# Substitutions in a minibinder against a bacterial ferredoxin-type protein

The target is a bacterial 2Fe-2S ferredoxin-type domain-containing protein.

Target sequence: MFKVVIDPQGLEARLLPGSCLTELEFELYGQESVSFGCKVGACGACVVEVVEGLANLGIKGCDEQRFLETLGYSRETFRLACQCHLNGAVRIRAVSSLHE

Starting binder sequence: SLEALVRELIRRAEELLEQNYSEYVELKAERIVRILREELKNRRMSYSRFEDFLSLVIRHLEASNDPDARRLYEIVRDIYERFRQMQ

Folding the sequences together gives this model.
């Protein structure tokens, strides 16, 4: 089990190794955490900023990076959560909390 | 009744937890029980909320490669089909 912490509220979930972060939708059911839409990296609902543990989310592909750049999220710390597979503890925050 | 169906799902998930399936199944079953008990305790369970919950669970179990996930899937699917017949 690896811990995922969702900032700023400090929500915690524990996911099995290799789990896609879409599992947060179930594990944090009823709580505002990360939004998911298409789950194939095409809509941008699941953009997160990785606060800690970026290396633990698998490799960001070129298509993911380009899509994030079209949305204005060019830094390496931005990921599409639906494209991430968990390989260690991470701390993330939903993008909506960045632009109040 | 809706509440009776919710309580049956809780019961069957708890029974499954006693059978020492995979860690994946144990995690999901424990989460199902916790969520549903909280919904009943706070009197928040409605037809639309239960349908949304069952649909979410089914989607995640269908996506799983865990060999024991089928055990939990069959329980949730049975409950979902019976829920649909109440409509």
């Amino acid at each position: 089990m690896f811990k995922v912490v969702i900032d700023p509220q400090g929500l915690e979930a524990r996911l099995l190794p290799g789990s896609c972060l879409t599992e947060l939708e179930f594990e944090l059911y009823g709580q505002e955490s990360v939004s998911f839409g298409c789950k194939v990296g095409a809509c941008g609902a699941c953009v997160v900023e990785v606060v800690e543990g970026l290396a633990n989310l698998g490799i960001k592909g070129c298509d993911e990076q380009r899509f994030l750049e079209t949305l204005g999220y060019s830094r390496e710390t931005f990921r599409l959560a639906c494209q991430c597979h968990l390989n260690g503890a991470v701390r993330i925050r939903a993008v909506s909390s960045l632009h109040e | 009744s809706l509440e009776a169906l919710v309580r049956e799902l809780i019961r069957r998930a708890e029974e499954l937890l006693e059978q020492n399936y995979s860690e994946y199944v144990e995690l999901k079953a424990e989460r199902i029980v916790r969520i549903l008990r909280e919904e009943l305790k706070n009197r928040r369970m409605s037809y639309s909320r239960f349908e949304d919950f069952l649909s979410l669970v089914i989607r995640h179990l269908e996506a799983s490669n865990d060999p024991d996930a089928r055990r939990l899937y069959e329980i949730v699917r049975d409950i979902y089909e019976r829920f649909r017949q109440m409509q």

Every structure and binding outcome here is predicted by computation, and none has been measured.

## Y24K+I35V+F53I

How does the starting binder respond to Y24K+I35V+F53I?

Prediction: The candidate binds more weakly, and no reliable bound structure emerges. In the parent, helix 2 residues Tyr24 and Ile35 rest on target Leu16 and Tyr29 respectively, while Phe53 in helix 3 meets target Phe26 and Tyr29. Valine and isoleucine offer those rings less nonpolar surface, which may matter, though the substitutions cannot be judged separately.

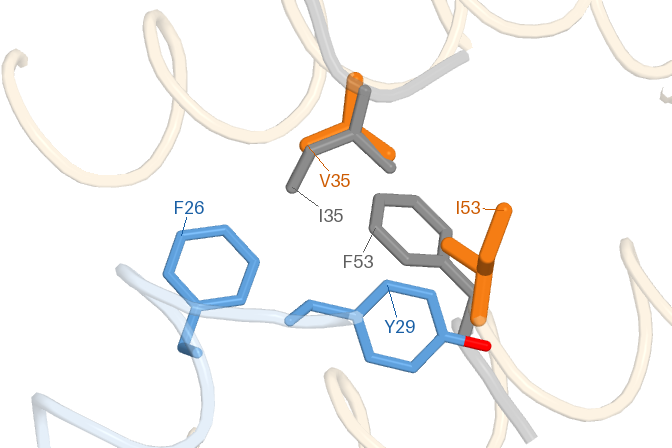
F53I and I35V beside target Phe26 and Tyr29, with old side chains gray, new ones orange and target residues blue. Only one of the repeated predictions is pictured each time, with dashes for its possible hydrogen bonds; the description keeps to bonds found in a majority of the models.

## L16M

What does L16M, in helix 1, do?

Prediction: The modelled interaction is essentially unchanged. Neither leucine nor methionine at binder position 16 keeps a consistent contact with the target, so this conservative exchange probably goes unnoticed at the interface. The parent stays.

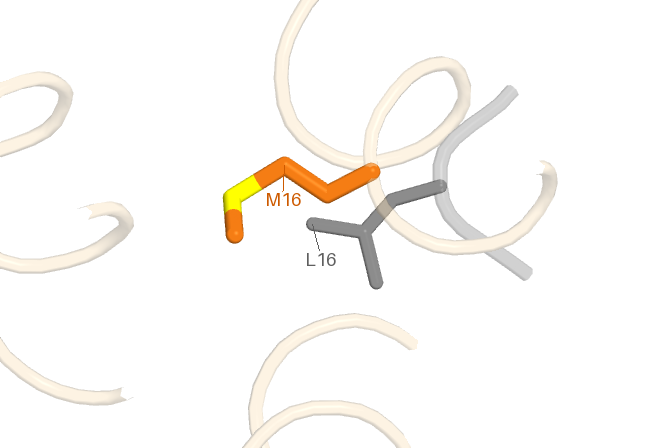
L16M, with no target residue near enough to be drawn.

## L27E+R59V

How does L27E+R59V compare with the parent?

Prediction: The candidate binds more tightly and becomes the parent. Binder Arg59, in helix 3, sat near the equally positive target Lys39; valine makes no lasting contact and may relieve that repulsion. In helix 2, the new glutamate keeps leucine's contact with target Met1 but brings negative charge close to target Glu27.

The neighbouring salt bridges also shift. Binder Lys28 lets go of target Glu27, binder Arg34 pairs with it, and binder Arg31 now lies against it while adding a bridge to target Glu23. Neither substitution can take sole credit.

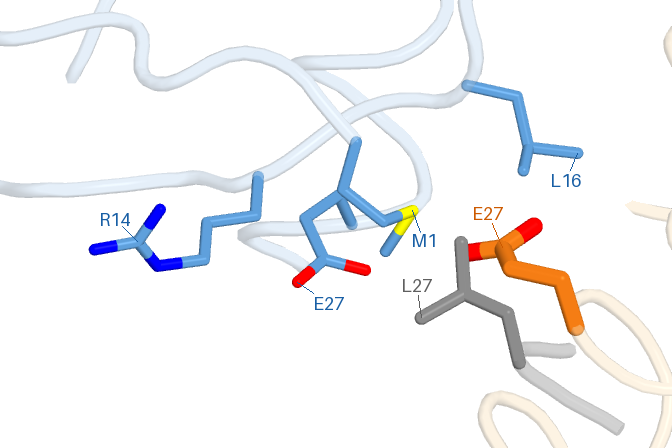
L27E with target Met1, Arg14, Leu16 and Glu27.

## V57A

What follows from V57A in helix 3?

Prediction: Affinity is much lower, and the binder has no dependable placement. The parent's Val57 presses against target Phe26. Alanine lacks valine's branches and probably leaves a gap beside the ring, suggesting that even a small loss of nonpolar bulk is costly here.

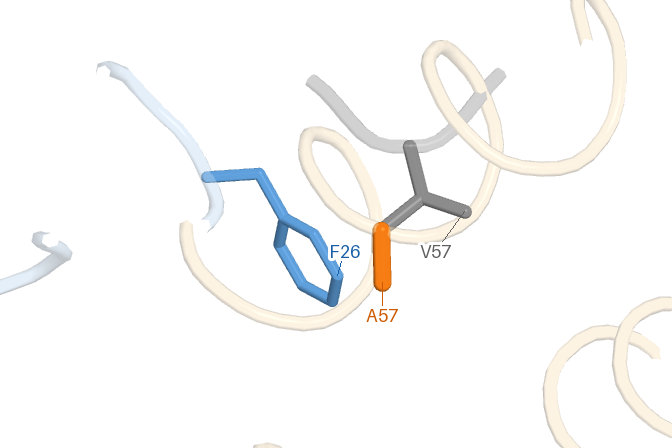
V57A next to target Phe26.

## E23R+I32M+R49L

Where does E23R+I32M+R49L leave the binder?

Prediction: The modelled interaction gets far weaker, with no trustworthy complex. In the parent's helix 2, Glu23 lies against target Leu16 and Ile32 against target Phe26. The charge reversal or the more flexible methionine could unsettle these contacts. Binder Arg49, in helix 3, hydrogen-bonds to target Tyr29 through its backbone, which leucine could in principle also do.

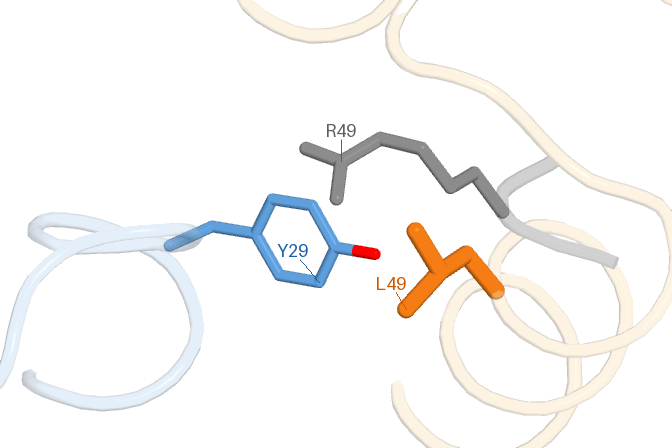
R49L near target Tyr29.

## Y24W+E27L+F53L

What is the effect of Y24W+E27L+F53L?

Prediction: This candidate binds more weakly, and its position on the target is uncertain. The parent's Tyr24 only grazes target Leu16, and its Glu27 touches target Met1. Restoring leucine at 27 removes a like-charge pairing, but F53L takes an aromatic ring away from target Phe26 and Tyr29. That loss is a plausible cause, although the bulky tryptophan may contribute.

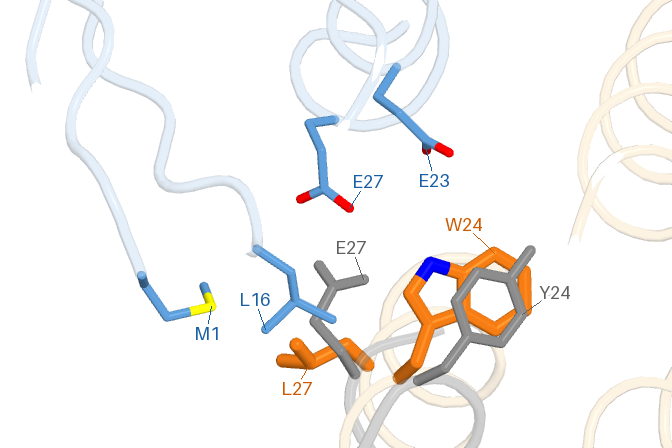
E27L and Y24W with target Met1, Leu16, Glu23 and Glu27.

## E27H+E39D+I75V

How does the binder fare with E27H+E39D+I75V?

Prediction: Affinity is lower, and no convincing bound arrangement appears. The parent's Glu39 in helix 2 and Ile75 in helix 4 have no regular target partners. Suspicion therefore falls on position 27, where a rigid histidine ring replaces the flexible glutamate beside target Met1, but this candidate cannot establish that.

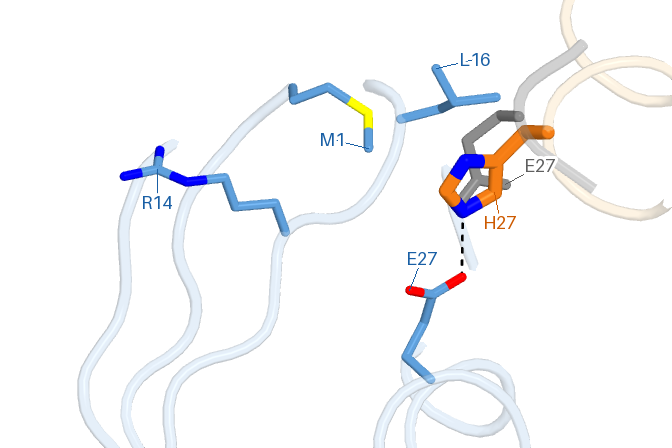
E27H with target Met1, Arg14, Leu16 and Glu27.

## K28T+R34K+F53I

What happens with K28T+R34K+F53I?

Prediction: The modelled interaction gets weaker, leaving the binding geometry unresolved. The parent's Lys28, in helix 2, both bridges to target Glu23 and leans on target Phe26; threonine is short and uncharged. Lysine at 34 keeps the charge that pairs with target Glu27 but changes its reach. Binder Phe53 again loses its ring, so several explanations remain open.

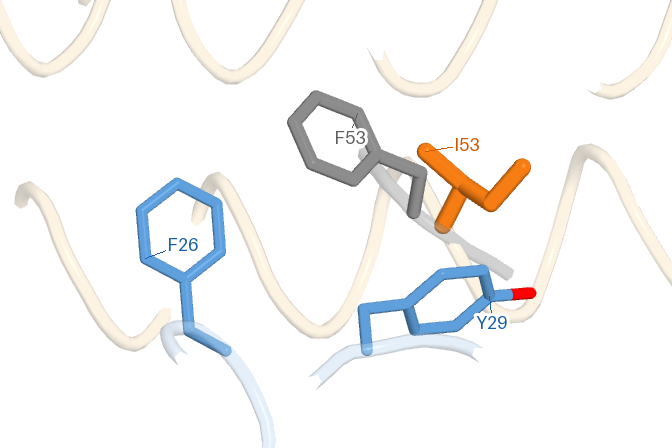
F53I beside target Phe26 and Tyr29.

## F53M

What does F53M do by itself?

Prediction: The candidate binds far more weakly and cannot be placed reliably. This isolates binder position 53. Methionine is nonpolar but lacks the flat face that phenylalanine presents to target Phe26 and Tyr29. The site seems to need that shape, in keeping with the earlier isoleucine and leucine candidates.

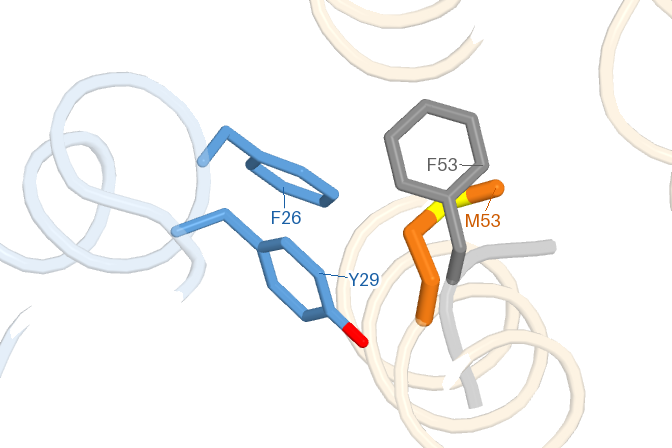
F53M beside target Phe26 and Tyr29.

## E23W+K28A+H60Y

How does E23W+K28A+H60Y change the picture?

Prediction: Affinity drops sharply, and no credible complex forms. The parent's His60, in helix 3, nestles against target Thr22, Glu23 and Phe26 and hydrogen-bonds to that glutamate; tyrosine may be too long for the spot. Alanine at 28 cannot keep lysine's salt bridge to target Glu23, and tryptophan at 23 adds bulk near target Leu16. Any of these could be responsible.

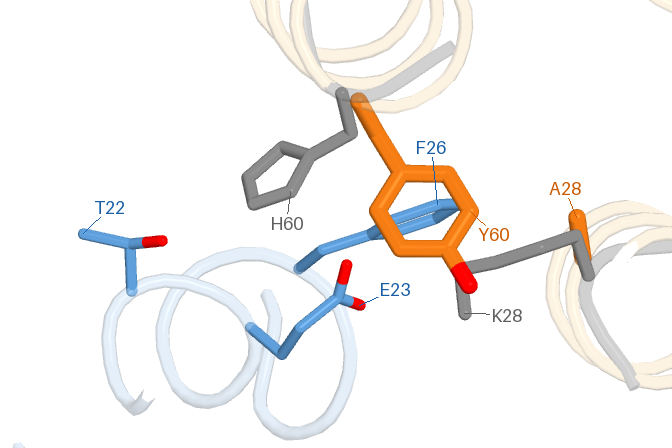
H60Y and K28A, overlaid on the parent's pose, with target Thr22, Glu23 and Phe26.

## E23D+E27M

What comes of E23D+E27M, both in helix 2?

Prediction: The binder is expected to bind more weakly. Binder Glu23 rested on target Leu16, whereas the shorter aspartate only brushes it. Methionine at 27 trades contact with target Met1 for Leu16 and removes the like-charge pairing. Farther away, binder Ile32 loses target Phe26 and binder Arg49 loses its backbone hydrogen bond to target Tyr29, suggesting that the binder sits slightly differently.

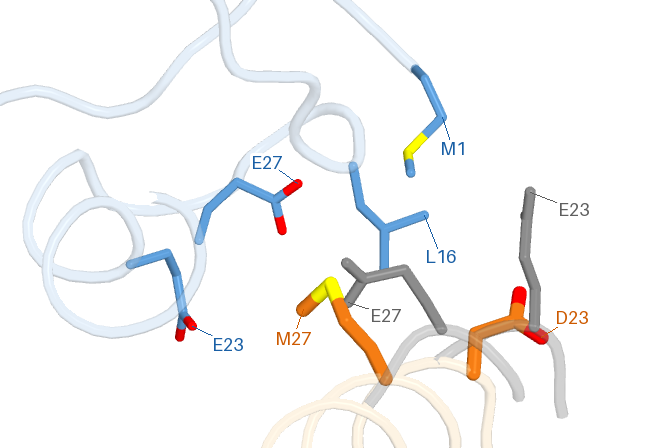
E27M and E23D with target Met1, Leu16, Glu23 and Glu27.

## I32Y

How does I32Y, in helix 2, affect the design?

Prediction: The modelled interaction becomes much weaker, with no well-defined bound state. Binder Ile32 is one of the side chains enclosing target Phe26. Tyrosine is larger and carries a polar hydroxyl, so it probably crowds that space. An aromatic target residue does not always call for an aromatic partner.

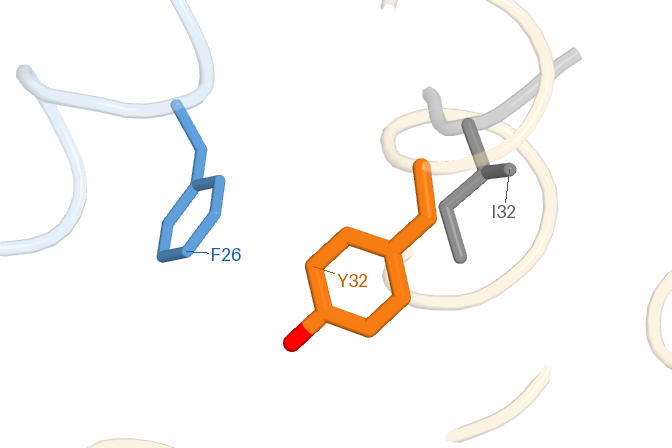
I32Y next to target Phe26.

## I35Y+F53M+H60N

What results from I35Y+F53M+H60N?

Prediction: Affinity is far lower, and the docking is unreliable. The parent's Ile35 and Phe53 both touch target Phe26 and Tyr29, and a new ring at 35 evidently does not make up for the one removed at 53. Asparagine at 60 also offers less surface than histidine to target Thr22, Glu23 and Phe26. Since F53M alone gives a large predicted loss, little can be concluded about its companions.

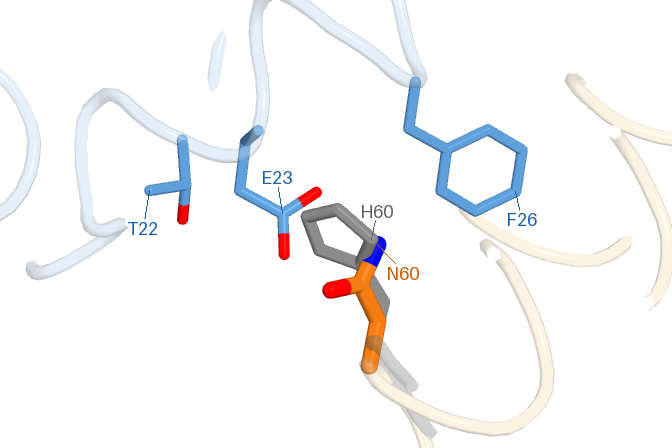
H60N, overlaid on the parent's pose, with target Thr22, Glu23 and Phe26.

## Y24S+E38R+I75V

How does the parent respond to Y24S+E38R+I75V?

Prediction: The modelled interaction gets stronger, and all three substitutions carry forward. Binder Glu38, in helix 2, had no stable partner, but arginine reaches the backbone of target Tyr29 and forms a hydrogen bond. Serine at 24 skims target Leu16 much as tyrosine did, and position 75 still makes no regular contact. The new hydrogen bond is the likeliest explanation, though it is not tested alone.

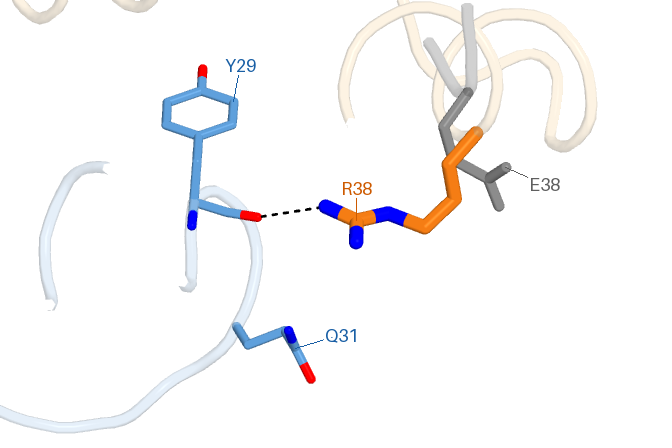
E38R with target Tyr29 and Gln31.

## E27H

What does E27H do on its own?

Prediction: The candidate binds much more weakly, without a dependable bound structure. The parent's Glu27 now lies against both target Met1 and Leu16, still close to target Glu27. Removing its negative charge is evidently not enough: histidine's rigid, polar ring may fit poorly against these nonpolar residues. This supports the earlier suspicion about E27H+E39D+I75V.

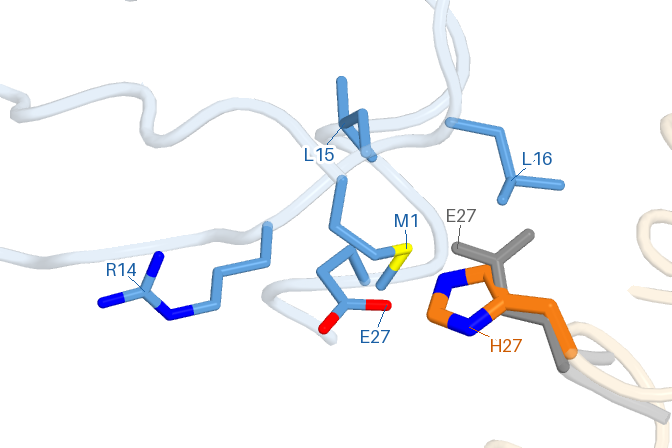
E27H with target Met1, Arg14, Leu15, Leu16 and Glu27.

## R31I+R38W+L56M

What is the outcome of R31I+R38W+L56M?

Prediction: Affinity falls steeply, and the binder's placement is in doubt. The parent's Arg31, in helix 2, bridges to target Glu23 and Glu27 while lying along target Phe26; isoleucine cannot form those bridges. Tryptophan at 38 is unlikely to reproduce arginine's hydrogen bond to the target backbone. Methionine may also alter how Leu56, in helix 3, fits against target Glu25, Phe26 and Tyr29. The lost bridges are a reasonable but unproven cause.

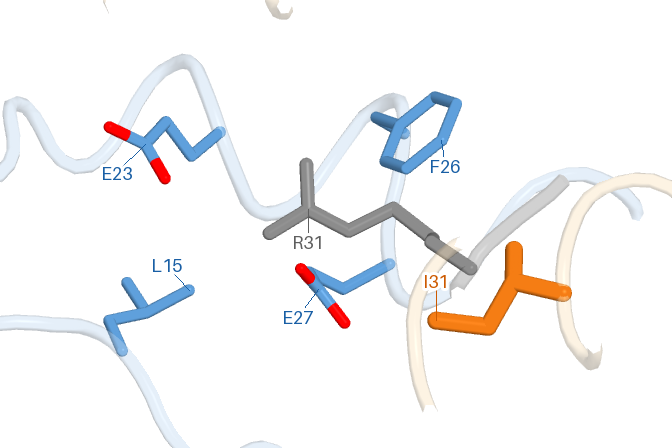
R31I with target Leu15, Glu23, Phe26 and Glu27.

## E27M

How does E27M fare alone?

Prediction: This candidate binds more tightly and takes over as the parent. Methionine keeps glutamate's contacts with target Met1 and Leu16 without placing negative charge near target Glu27. Unlike histidine, it is flexible and nonpolar, which probably suits this patch. The weaker prediction for E23D+E27M may therefore reflect the aspartate, although that candidate had a different parent.

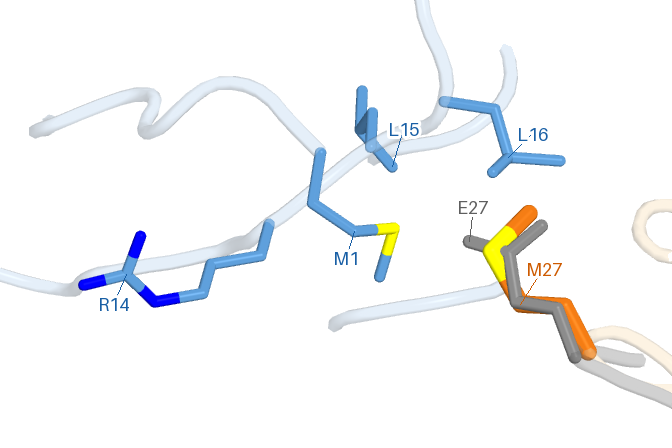
E27M with target Met1, Arg14, Leu15 and Leu16.

## E39D

What does E39D do by itself?

Prediction: Affinity is higher, and the substitution is kept. Binder Glu39 had no persistent contact, and aspartate only lightly touches target Tyr29. Elsewhere, binder Arg34 gains a hydrogen bond to the backbone of target Glu27, and binder Asp52, in helix 3, gains one to target Tyr29. The benefit may be indirect, but the contacts do not show how shortening this side chain brings it about.

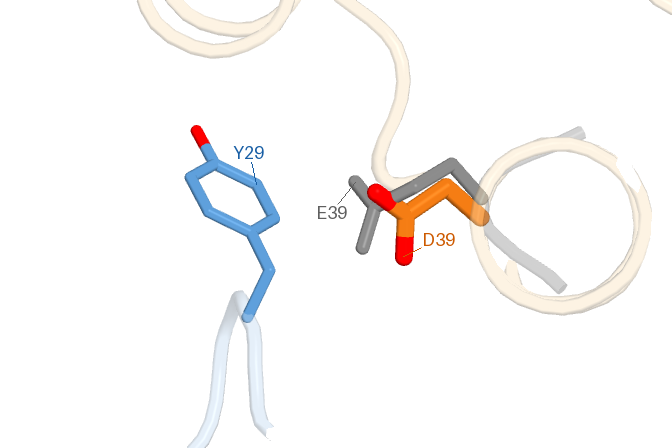
E39D near target Tyr29.

## V57F+H60A

What follows from V57F+H60A, both in helix 3?

Prediction: The modelled interaction gets far weaker, and no reliable complex remains. Phenylalanine may overfill the space beside target Phe26 that binder Val57 occupies and alanine seemed to underfill. The parent's His60 now rests on target Thr22, Glu25 and Phe26 and hydrogen-bonds to Glu25, a bond alanine's side chain cannot make. Either substitution could explain the loss, and the parent stays.

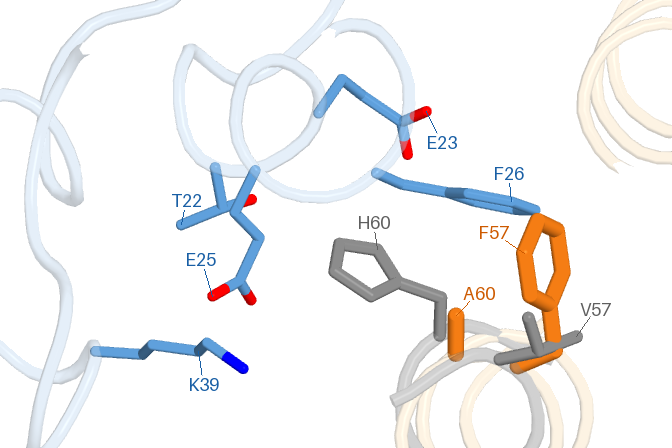
H60A and V57F, overlaid on the parent's pose, with target Thr22, Glu23, Glu25, Phe26 and Lys39.

## The resulting design

The best design differs from the start by Y24S+L27M+E38R+E39D+R59V+I75V. It is predicted to bind far more tightly, and its interface is modelled with confidence.

Final binder sequence: SLEALVRELIRRAEELLEQNYSESVEMKAERIVRILRRDLKNRRMSYSRFEDFLSLVIVHLEASNDPDARRLYEVVRDIYERFRQMQ

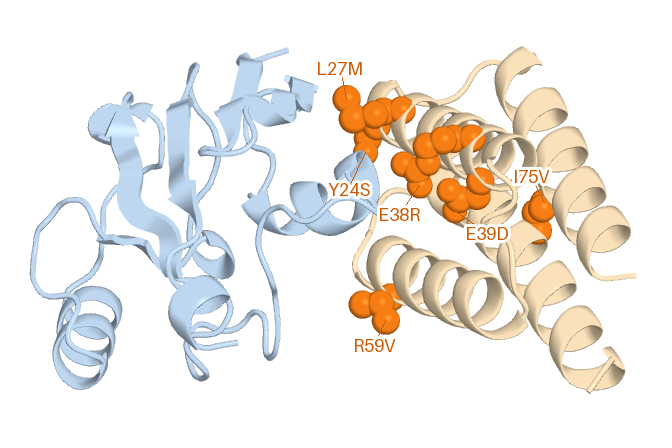
The whole final complex, with the target pale blue, the binder pale orange and side chains that differ from the start as orange spheres.

## What this target wants from a binder

The predictions favor a close nonpolar fit around target Phe26, in a helix, and Tyr29, in a loop, supplied by binder Ile32, Ile35, Phe53, Leu56 and Val57. Single substitutions give the clearest evidence: keep phenylalanine at 53, avoid tyrosine at 32, and do not shrink 57 to alanine.

They also favor positive side chains facing target Glu23 and Glu27, provided by binder Lys28, Arg31 and Arg34. Binder His60 adds a compact ring that hydrogen-bonds to target Glu25, while Arg38, Asp52 and the backbone of Arg49 bond to target Tyr29. Aspartate is preferred to glutamate at nearby binder position 39. Apart from that exchange, these polar positions change only in combinations or not at all, so their individual importance is less certain.

Against target Met1 and Leu16, the predictions favor a flexible, nonpolar methionine at binder position 27, with Glu23 retained beside it. Histidine at 27 is best avoided, and so, probably, are like charges close to target Glu27 or Lys39.